The target is the molybdopterin synthase sulfur carrier subunit from an unclassified Chloroflexota bacterium.

Target sequence: MARLRIPTVLRPLAGGAAVVDVPAGSLGSLREAIRGGYPALAERVYGSDGRVREFVSVFVDGEDARDLGDDRPIGEGSEVVLLPAISGGA

Starting antibody Fv, numbered sequentially along each chain: VH: EVQLVESGPGLVKPSETLSLTCTVSRFSVIDYLLTWIRQPPGKGLEWIGGIYGERLTFYSSWAKSRVTISVDTSKNQFSLKLSSVTAADTAVYYCARGDENTESFHKRFGLWGQGTLVTVSS VL: DIQMTQSPSSLSASVGDRVTITCQSIKSINSYYLGWYQQKPGKAPKLLIYETSSLQSGVPSRFSGSGSGTDFTLTISSLQPEDFATYYCAGDIDGGYTLTFGQGTKVEIK

Computed backbone of the complex, before any changes:
């Protein structure tokens, strides 16, 4: 099992959970697990092309998912962190 | 009352590892962006790095090779280890907490510890 | 390689004066991450301004912030005796999840 840590602003899209367990696998299978279990959250995090949207970051064991391919392993005990990007500013 | 308190040895020998702990009260270490900042005597503030959650760390460019920041959820503490210290690492070390966890990565550091002086001397 | 430069490095002013401190970064900064801190001798820094122009709770309204891109300003509209301190800007110049402080500006009351 890996852990998905959800920041407060996104928790309503995951039933209020701060942390949810997700199956170990890959970055690609994580996306599909989120789409299946938390479709509103998935819509906020992923574009239609499966890429992480510009105003959200996904970190897998401290590495930004934008620098990783779908084959990146997500092992048992991995931490996946969602961070909202700040919209606005100059 | 929400507080952060730095603790650790005030004196560290050159080439050794500086090790500090920040104990927090009335909030969980995993819910906020937490950071270490240092200030050499008579000089400005220098950001070292931070941690969010259990293991998501961010470091200044100089810190990446020498610094480990970690949390201990059972003690509600986070720590700094700085390896291979020299006299240049003499500073007051502060721990600080970021904003509310709703915007947890904004780096708005409104809550600081009192700081602890660490002297590197042979 | 100074990445955030404050001007002036120090200044002296009288009570009631308008004081302006500037912060210039070598790269554009997301205004959302630009803040200003006040530090008095022997004390931890205190957050004054976050998100370029928002006052932290408990900070007097004589403090204000402005700017965008590479150029940011802290203004004290009417300097008070308790405003003797060193002021730091801080921002994320790498476009990531890091922070850089300016070199500081010491404000002395005449």
């Amino acid at each position: 099992m890996a852990r998905l840590r959800i920041p407060t602003v996104l928790r309503p899209l995951a039933g209020g959970a701060a942390v949810v367990d997700v199956p170990a696998g890959s970055l690609g299978s994580l996306r599909e697990a989120i789409r299946g279990g938390y479709p509103a959250l998935a819509e906020r995090v992923y574009g239609s092309d499966g890429r992480v949207r510009e105003f959200v970051s996904v970190f897998v064991d401290g590495e930004d998912a934008r620098d990783l391919g779908d084959d990146r392993p997500i092992g048992e005990g991995s931490e996946v962190v969602l961070l909202p990007a700040i919209s606005g500013g100059a | 009352e929400v507080q952060l308190v730095e603790s650790g040895p005030g004196l560290v020998k050159p080439s050794e590892t500086l090790s500090l702990t920040c104990t927090v009260s009335r909030f969980s270490v995993i819910d906020y962006l937490l950071t270490w900042i240092r200030q050499p005597p008579g000089k400005g503030l220098e950001w070292i790095g931070g941690i969010y959650g259990e293991r998501l760390t961010f470091y200044s460019s100089w810190a990446k090779s020498r610094v480990t920041i970690s949390v201990d959820t059972s003690k509600n503490q986070f720590s700094l280890k700085l390896s291979s210290v020299t006299a240049a690492d003499t500073a007051v070390y502060y721990c600080a907490r970021g904003d509310e966890n709703t915007e947890s990565f904004h780096k708005r550091f409104g809550l600081w510890g009192q700081g602890t002086l660490v002297t590197v001397s042979s | 390689d100074i990445q955030m430069t404050q001007s002036p490095s120090s200044l002296s002013a009288s009570v009631g004066d308008r004081v302006t401190i500037t912060c210039q970064s070598i790269k554009s900064i997301n205004s959302y991450y630009l803040g200003w801190y006040q530090q008095k001798p022997g004390k931890a820094p205190k957050l004054l301004i976050y998100e370029t122009s928002s006052l932290q709770s408990g900070v007097p309204s004589r403090f204000s912030g402005s700017g965008s891109g590479t150029d940011f300003t802290l203004t004290i509209s009417s300097l008070q005796p308790e405003d003797f301190a060193t002021y730091y800007c801080a921002g994320d110049i790498d476009g990531g999840y890091t922070l850089t402080f300016g070199q500081g500006t010491k404000v002395e009351i005449k």

All structures and binding changes here are computed predictions, not experimental observations.

## Step 1

Should I expect heavy-chain R55Y/T102S/F105S to change binding?

Result: Yes, predicted binding is far worse. Before the change, Arg55 in CDR-H2 hydrogen-bonds to target Gly77 and Glu79, while in CDR-H3 Phe105 rests on target Leu83 and Thr102 makes only glancing contact. Serine is too small to replace a phenyl ring, a plausible cost, but the variant cannot be placed reliably.

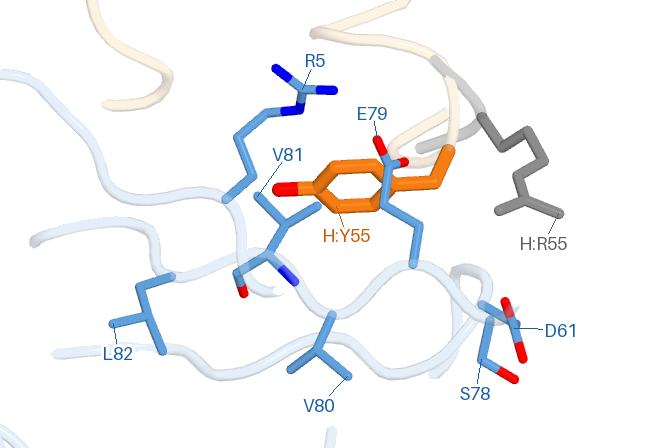
Heavy-chain R55Y on the earlier pose near target Asp61 and Glu79, with the old side chain gray, the new orange and the target blue. Each close-up shows one of several predicted models, with close polar atoms joined by dashes; the text goes by what most predictions agree on, which may be fewer bonds.

## Step 2

Would heavy-chain I30Q/D31W/E54N compromise the hold on the target?

Result: Yes, severely in the prediction, leaving no dependable pose. Glu54 in CDR-H2 forms salt bridges with target Arg3 and Arg5, which neutral asparagine cannot do. CDR-H1 also changes: Ile30 lies against target Arg5, and Asp31, which grazes target Arg11, becomes much bulkier.

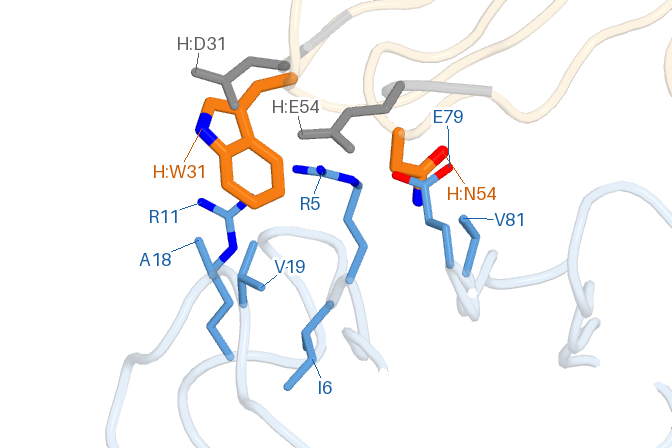
Heavy-chain E54N and D31W on the earlier pose near target Arg5, Arg11 and Glu79.

## Step 3

Is heavy-chain L56F/S104G with light-chain Y32G bad news for binding?

Result: Yes, predicted binding suffers badly, and the pose is uncertain. Heavy-chain Leu56 fits among target Phe59, Gly62, Val81 and Leu83, where a rigid ring may be too large. Glycine removes the light-chain Tyr32 ring from target Ile86, whereas heavy-chain Ser104 has little contact to lose.

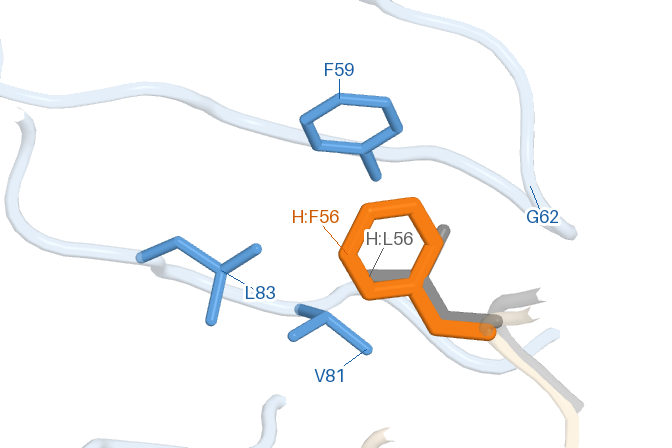
Heavy-chain L56F beside target Phe59, Gly62, Val81 and Leu83.

## Step 4

Should I expect heavy-chain Y52R/F58Y with light-chain N30L to leave binding intact?

Result: No, it is predicted to weaken greatly, with no trustworthy pose. Heavy-chain Tyr52 covers target Val81 and Leu83, and Phe58 meets target Phe59. Bringing a charge and a hydroxyl to this nonpolar patch may be costly. Light-chain Asn30 only skims the target's tail.

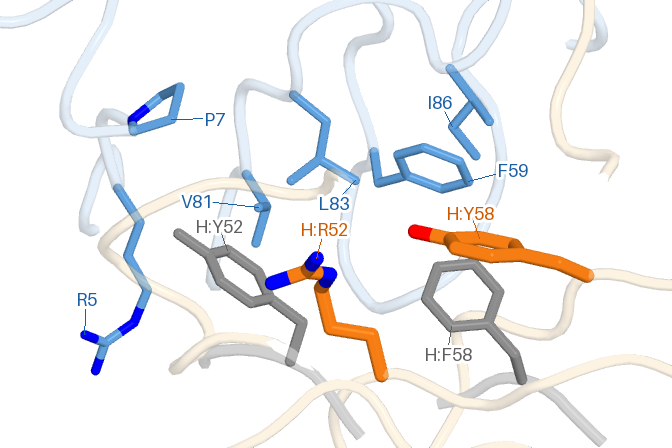
Heavy-chain Y52R and F58Y near target Phe59, Val81 and Leu83.

## Step 5

Would heavy-chain I30T/S104G with light-chain S31K loosen the hold?

Result: Unlikely; the predicted hold tightens, and this becomes the best design so far. Heavy-chain Thr30 touches target Arg5 less than isoleucine does, and light-chain Lys31 has no lasting contact. Elsewhere, heavy-chain Leu56 and Phe105 leave target Leu83, while Glu100 gains packing and hydrogen bonds with target Thr8. Flexible Gly104 may let CDR-H3 settle differently, though its effect is not isolated.

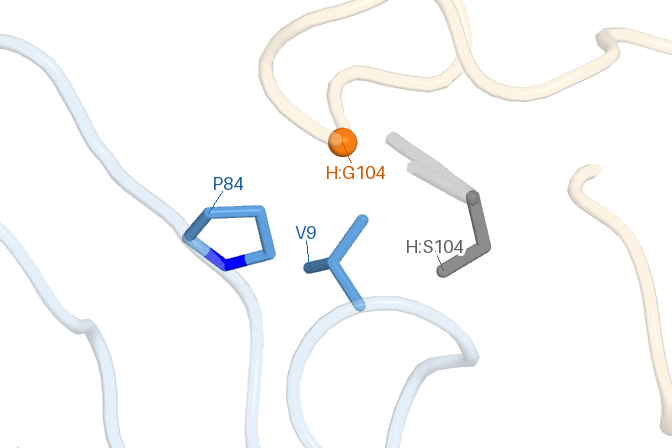
Heavy-chain S104G near target Val9 and Pro84, with the old binder laid onto the new pose.

## Step 6

Is heavy-chain G53R/E100Q/G104F bad news for binding?

Result: Yes, predicted binding drops sharply, and no reliable pose emerges. Gly53 sits by target Arg5 and Glu79, and Gly104 by target Val9 and Pro84, so large side chains may crowd both loops. Glutamine could also weaken the hydrogen bonds that charged Glu100 makes with target Thr8.

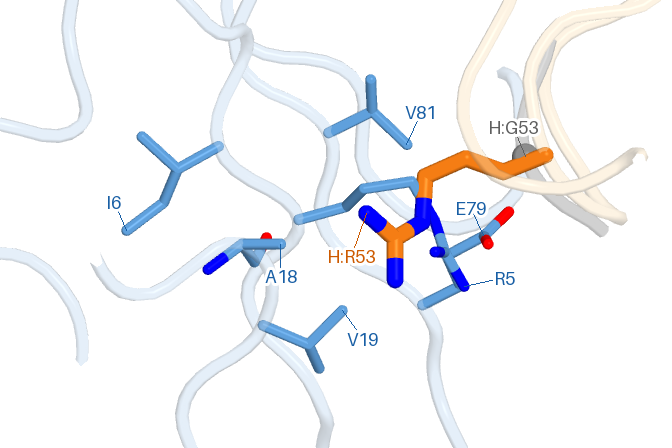
Heavy-chain G53R on the earlier pose near target Arg5 and Glu79.

## Step 7

Should I expect heavy-chain L56M/F105W to change binding?

Result: Yes, much for the worse in the prediction, with the pose unresolved. Leu56 contacts target Phe59, Gly62 and Val81, and Phe105 now lies along target Pro84, Ala85 and Ile86. Both replacements are hydrophobic, suggesting that shape matters at one or both sites.

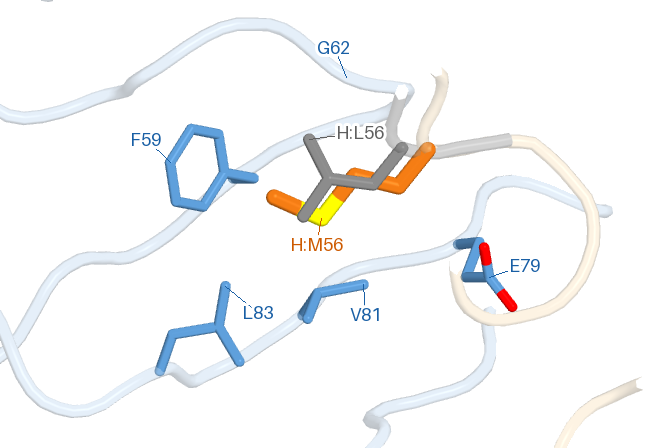
Heavy-chain L56M near target Phe59, Gly62 and Val81.

## Step 8

Would heavy-chain L34S/E103R compromise the hold?

Result: Unlikely; the modelled hold strengthens, and both changes carry forward. Position 34 in CDR-H1 has no sustained target contact with either residue. Glu103 brushes target Pro84, and arginine adds only a light touch on target Val9. These contacts do not explain the gain.

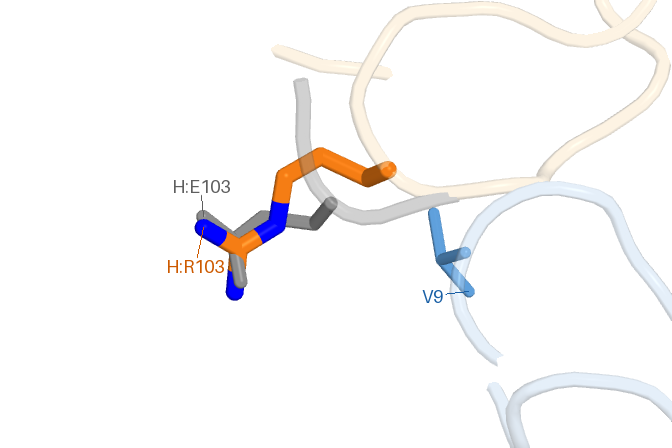
Heavy-chain E103R beside target Val9.

## Step 9

Is heavy-chain R103E with light-chain I93L/Y97H bad news for binding?

Result: No, good news: predicted binding rises, giving a new best design so far. Heavy-chain position 103 returns to glutamate, and light-chain position 93 stays off the target. In CDR-L3, the smaller His97 keeps tyrosine's contact with target Phe59 but gives up packing on Leu83 and hydrogen bonds to Ser57 and the Pro84 backbone. The lost contacts leave the improvement unexplained.

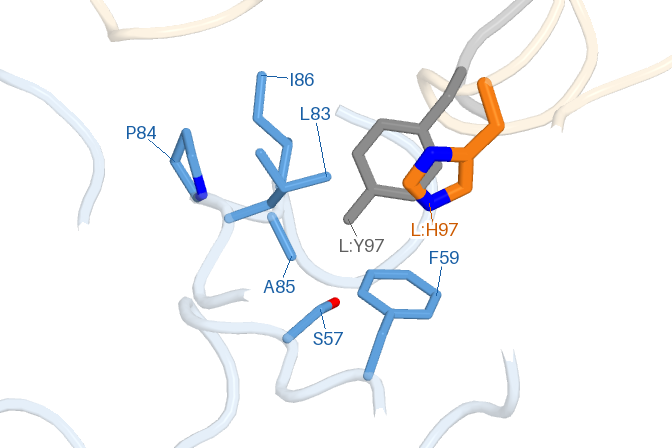
Light-chain Y97H near target Ser57, Phe59, Leu83 and Pro84.

## Step 10

Should I expect heavy-chain Y52L with light-chain N30S/D94N to leave binding intact?

Result: No, it is predicted to fall steeply, and the pose is unclear. Heavy-chain Tyr52 spans target Arg5, Val81 and Leu83, perhaps too broad a surface for leucine. Light-chain Asn30 now lies against target Ile86 and Ala90, with a hydrogen bond to the Ala90 backbone that shorter serine may miss. Light-chain Asp94 has no regular contact.

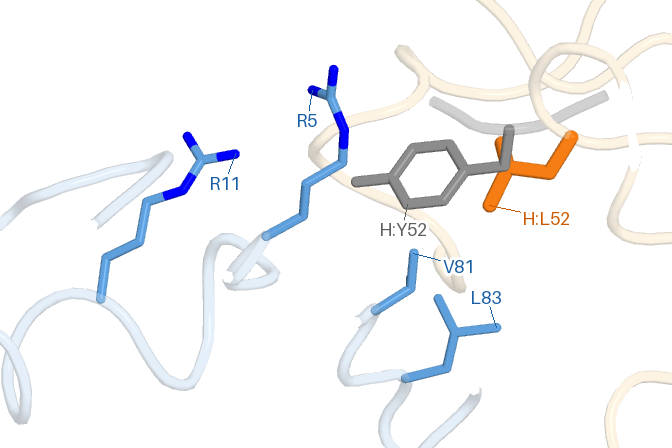
Heavy-chain Y52L near target Arg5, Val81 and Leu83.

## Step 11

Would heavy-chain G104N with light-chain Y33F weaken the hold?

Result: Yes, the predicted hold weakens. Light-chain Phe33 packs against target Ile86 just as tyrosine does, while heavy-chain Asn104 loses glycine's faint touch on target Pro84. The contacts reveal little; reduced loop flexibility or the missing hydroxyl could be responsible.

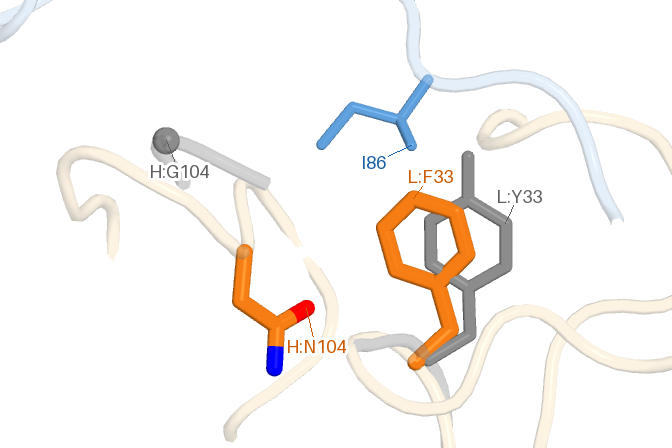
Heavy-chain G104N and light-chain Y33F with target Ile86, the old binder laid onto the new pose.

## Step 12

Is heavy-chain T102F with light-chain H97F bad news for binding?

Result: Yes, computed binding suffers heavily. Light-chain Phe97 keeps target Phe59 and reaches Leu83 as well, while heavy-chain Phe102 only grazes target Val9, as threonine does. The contacts do not account for the loss, and added hydrophobic bulk brings no net benefit.

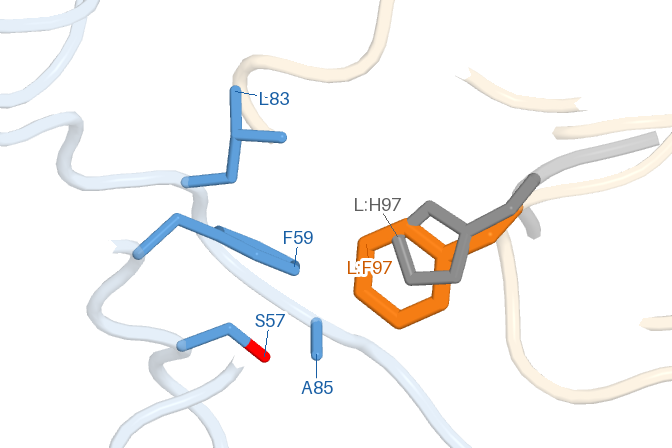
Light-chain H97F near target Phe59 and Leu83.

## Step 13

Should I expect heavy-chain G104M/F105R to change binding?

Result: Yes, predicted binding is far worse. Arg105 keeps phenylalanine's contacts with target Pro84 through Ile86, adding Leu83 and a hydrogen bond to the Pro84 backbone. Heavy-chain Leu56 also regains target Leu83, which Met104 just brushes. Placing a charge on a nonpolar surface, or losing glycine, may outweigh these additions.

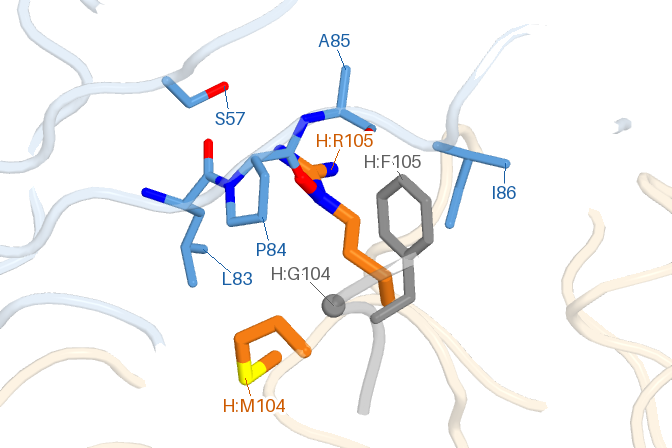
Heavy-chain F105R and G104M near target Leu83, Pro84, Ala85 and Ile86.

## Step 14

Would heavy-chain Y52K/R55K/T102V compromise the hold?

Result: Yes, the predicted loss is large, with no credible pose. Arg55 now forms a salt bridge with target Asp61 alongside its bonds to target Gly77 and Glu79. Lysine keeps the charge but lacks arginine's broad hydrogen-bonding tip. Lys52 would replace the ring on target Val81 and Leu83 with a charge near target Arg5. Thr102 is peripheral.

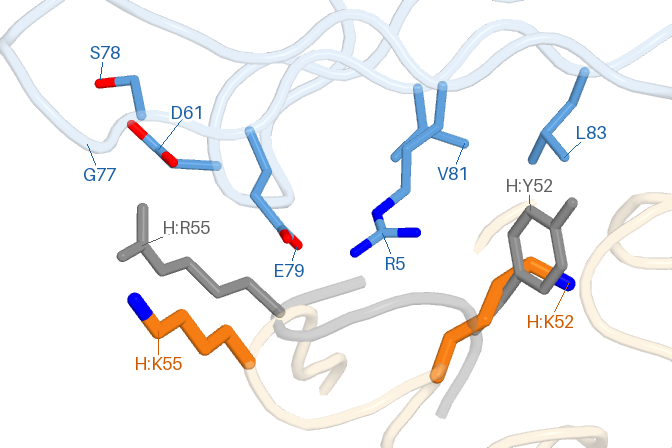
Heavy-chain R55K and Y52K near target Arg5, Asp61, Glu79 and Val81.

## Step 15

Is heavy-chain T102S/G104R/F105I bad news for binding?

Result: Yes, predicted binding declines greatly. Ile105 meets target Leu83 instead of the Pro84 to Ile86 stretch that phenylalanine covers, and Ser102 and Arg104 make only marginal contact. Heavy-chain Glu100 also stops packing against target Thr8, suggesting that CDR-H3 sits less snugly.

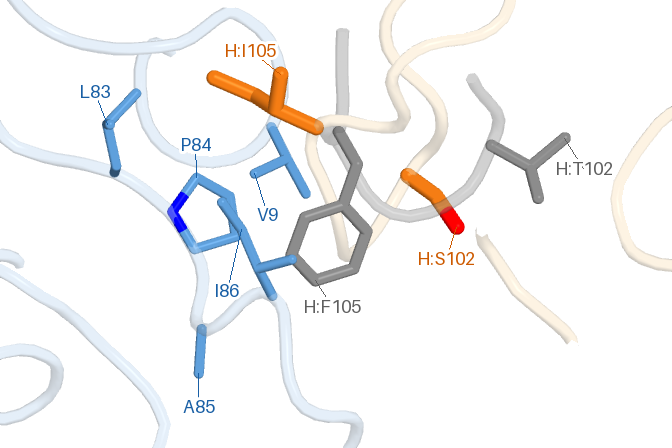
Heavy-chain F105I and T102S near target Val9 and Leu83 through Ile86.

## Step 16

Should I expect heavy-chain Y32D/G110A with light-chain D94N to leave binding intact?

Result: No, it is far weaker in the prediction. None of these positions touches the target consistently, before or after, so contacts offer no explanation. They lie in CDR-H1, CDR-H3 and CDR-L3, and some may support loop shape.

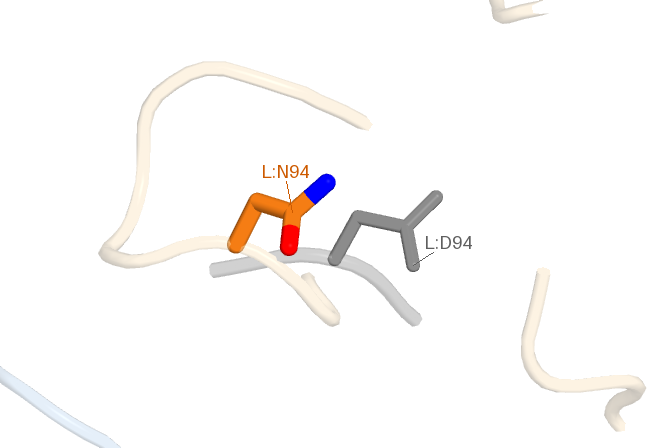
Light-chain D94N, with no target residue close enough to draw.

## Step 17

Would heavy-chain T30S/D31S/G104S loosen the hold?

Result: Yes, the modelled hold loosens greatly. Ser30 still grazes target Arg5, but Ser31 loses its light touch there, and Ser104 leaves target Pro84. Heavy-chain Phe105 regains target Leu83, while Glu100 loses its grip on target Thr8. This reverses much of the shift in step 5, which suggests that Gly104 helps position the loop.

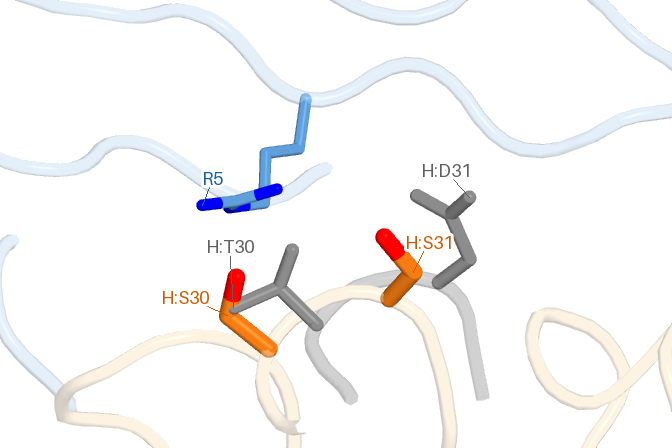
Heavy-chain T30S and D31S beside target Arg5.

## Step 18

Is heavy-chain G53K/E54R/R55Y bad news for binding?

Result: Yes, predicted binding suffers severely, with no dependable pose. Glu54 pairs with target Arg3 and Arg55 with target Asp61; the changes reverse the first charge and remove the second. Lys53 adds bulk and positive charge near target Arg5. Lost charge matching probably outweighs any relief from removing the acidic Glu54 beside target Glu79.

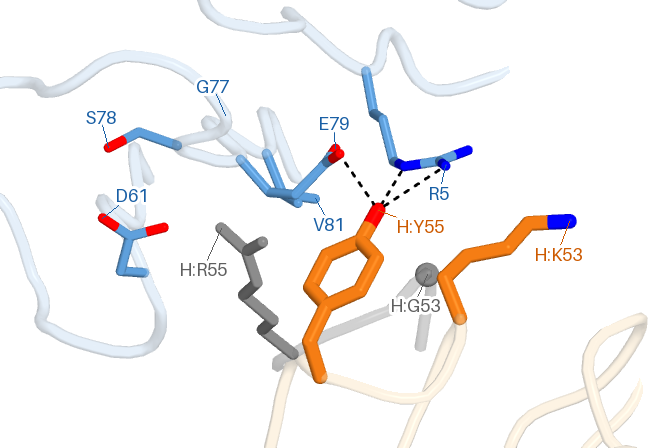
Heavy-chain R55Y and G53K near target Arg5, Asp61 and Glu79.

## What the predictions favor

The best design overall comes from step 9. It carries heavy-chain I30T/L34S/S104G and light-chain S31K/I93L/Y97H, and is predicted to bind far better than the start, with a confidently modelled interface.

Final sequence: VH: EVQLVESGPGLVKPSETLSLTCTVSRFSVTDYLSTWIRQPPGKGLEWIGGIYGERLTFYSSWAKSRVTISVDTSKNQFSLKLSSVTAADTAVYYCARGDENTEGFHKRFGLWGQGTLVTVSS VL: DIQMTQSPSSLSASVGDRVTITCQSIKSINKYYLGWYQQKPGKAPKLLIYETSSLQSGVPSRFSGSGSGTDFTLTISSLQPEDFATYYCAGDLDGGHTLTFGQGTKVEIK

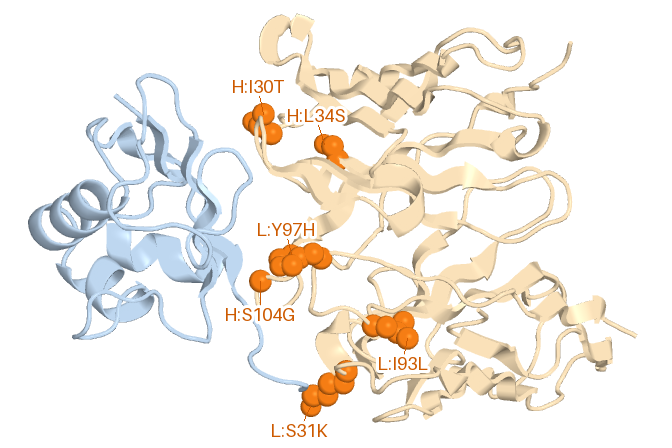
The final complex, with the target pale blue, the binder pale orange and side chains that differ from the start as orange spheres.

Because changes come in groups, preferences at single positions are inferences. On the target's nonpolar strands, around Phe59, Val81 and Leu83, the predictions favor aromatic heavy-chain Tyr52 and Phe58, branched Leu56, and the compact ring of light-chain His97. Beside that patch, they favor matched charges: acidic heavy-chain Glu54 for target Arg3, and basic Arg55 for target Asp61, with both backbones bonding to target Glu79.

Target Thr8 suits a hydrogen-bond acceptor, heavy-chain Glu100, apparently helped into place by Gly104. The target's tail suits rings along Pro84 to Ile86, from heavy-chain Phe105 and light-chain Tyr33, and the amide of light-chain Asn30 at the Ala90 backbone.

The predictions argue against bulk at heavy-chain positions 53 and 104, charges in place of the aromatic rings, and disturbing the CDR-H2 salt bridges. Extra packing on target Leu83 does not by itself signal improvement, and residues away from the target cannot be assumed free to change.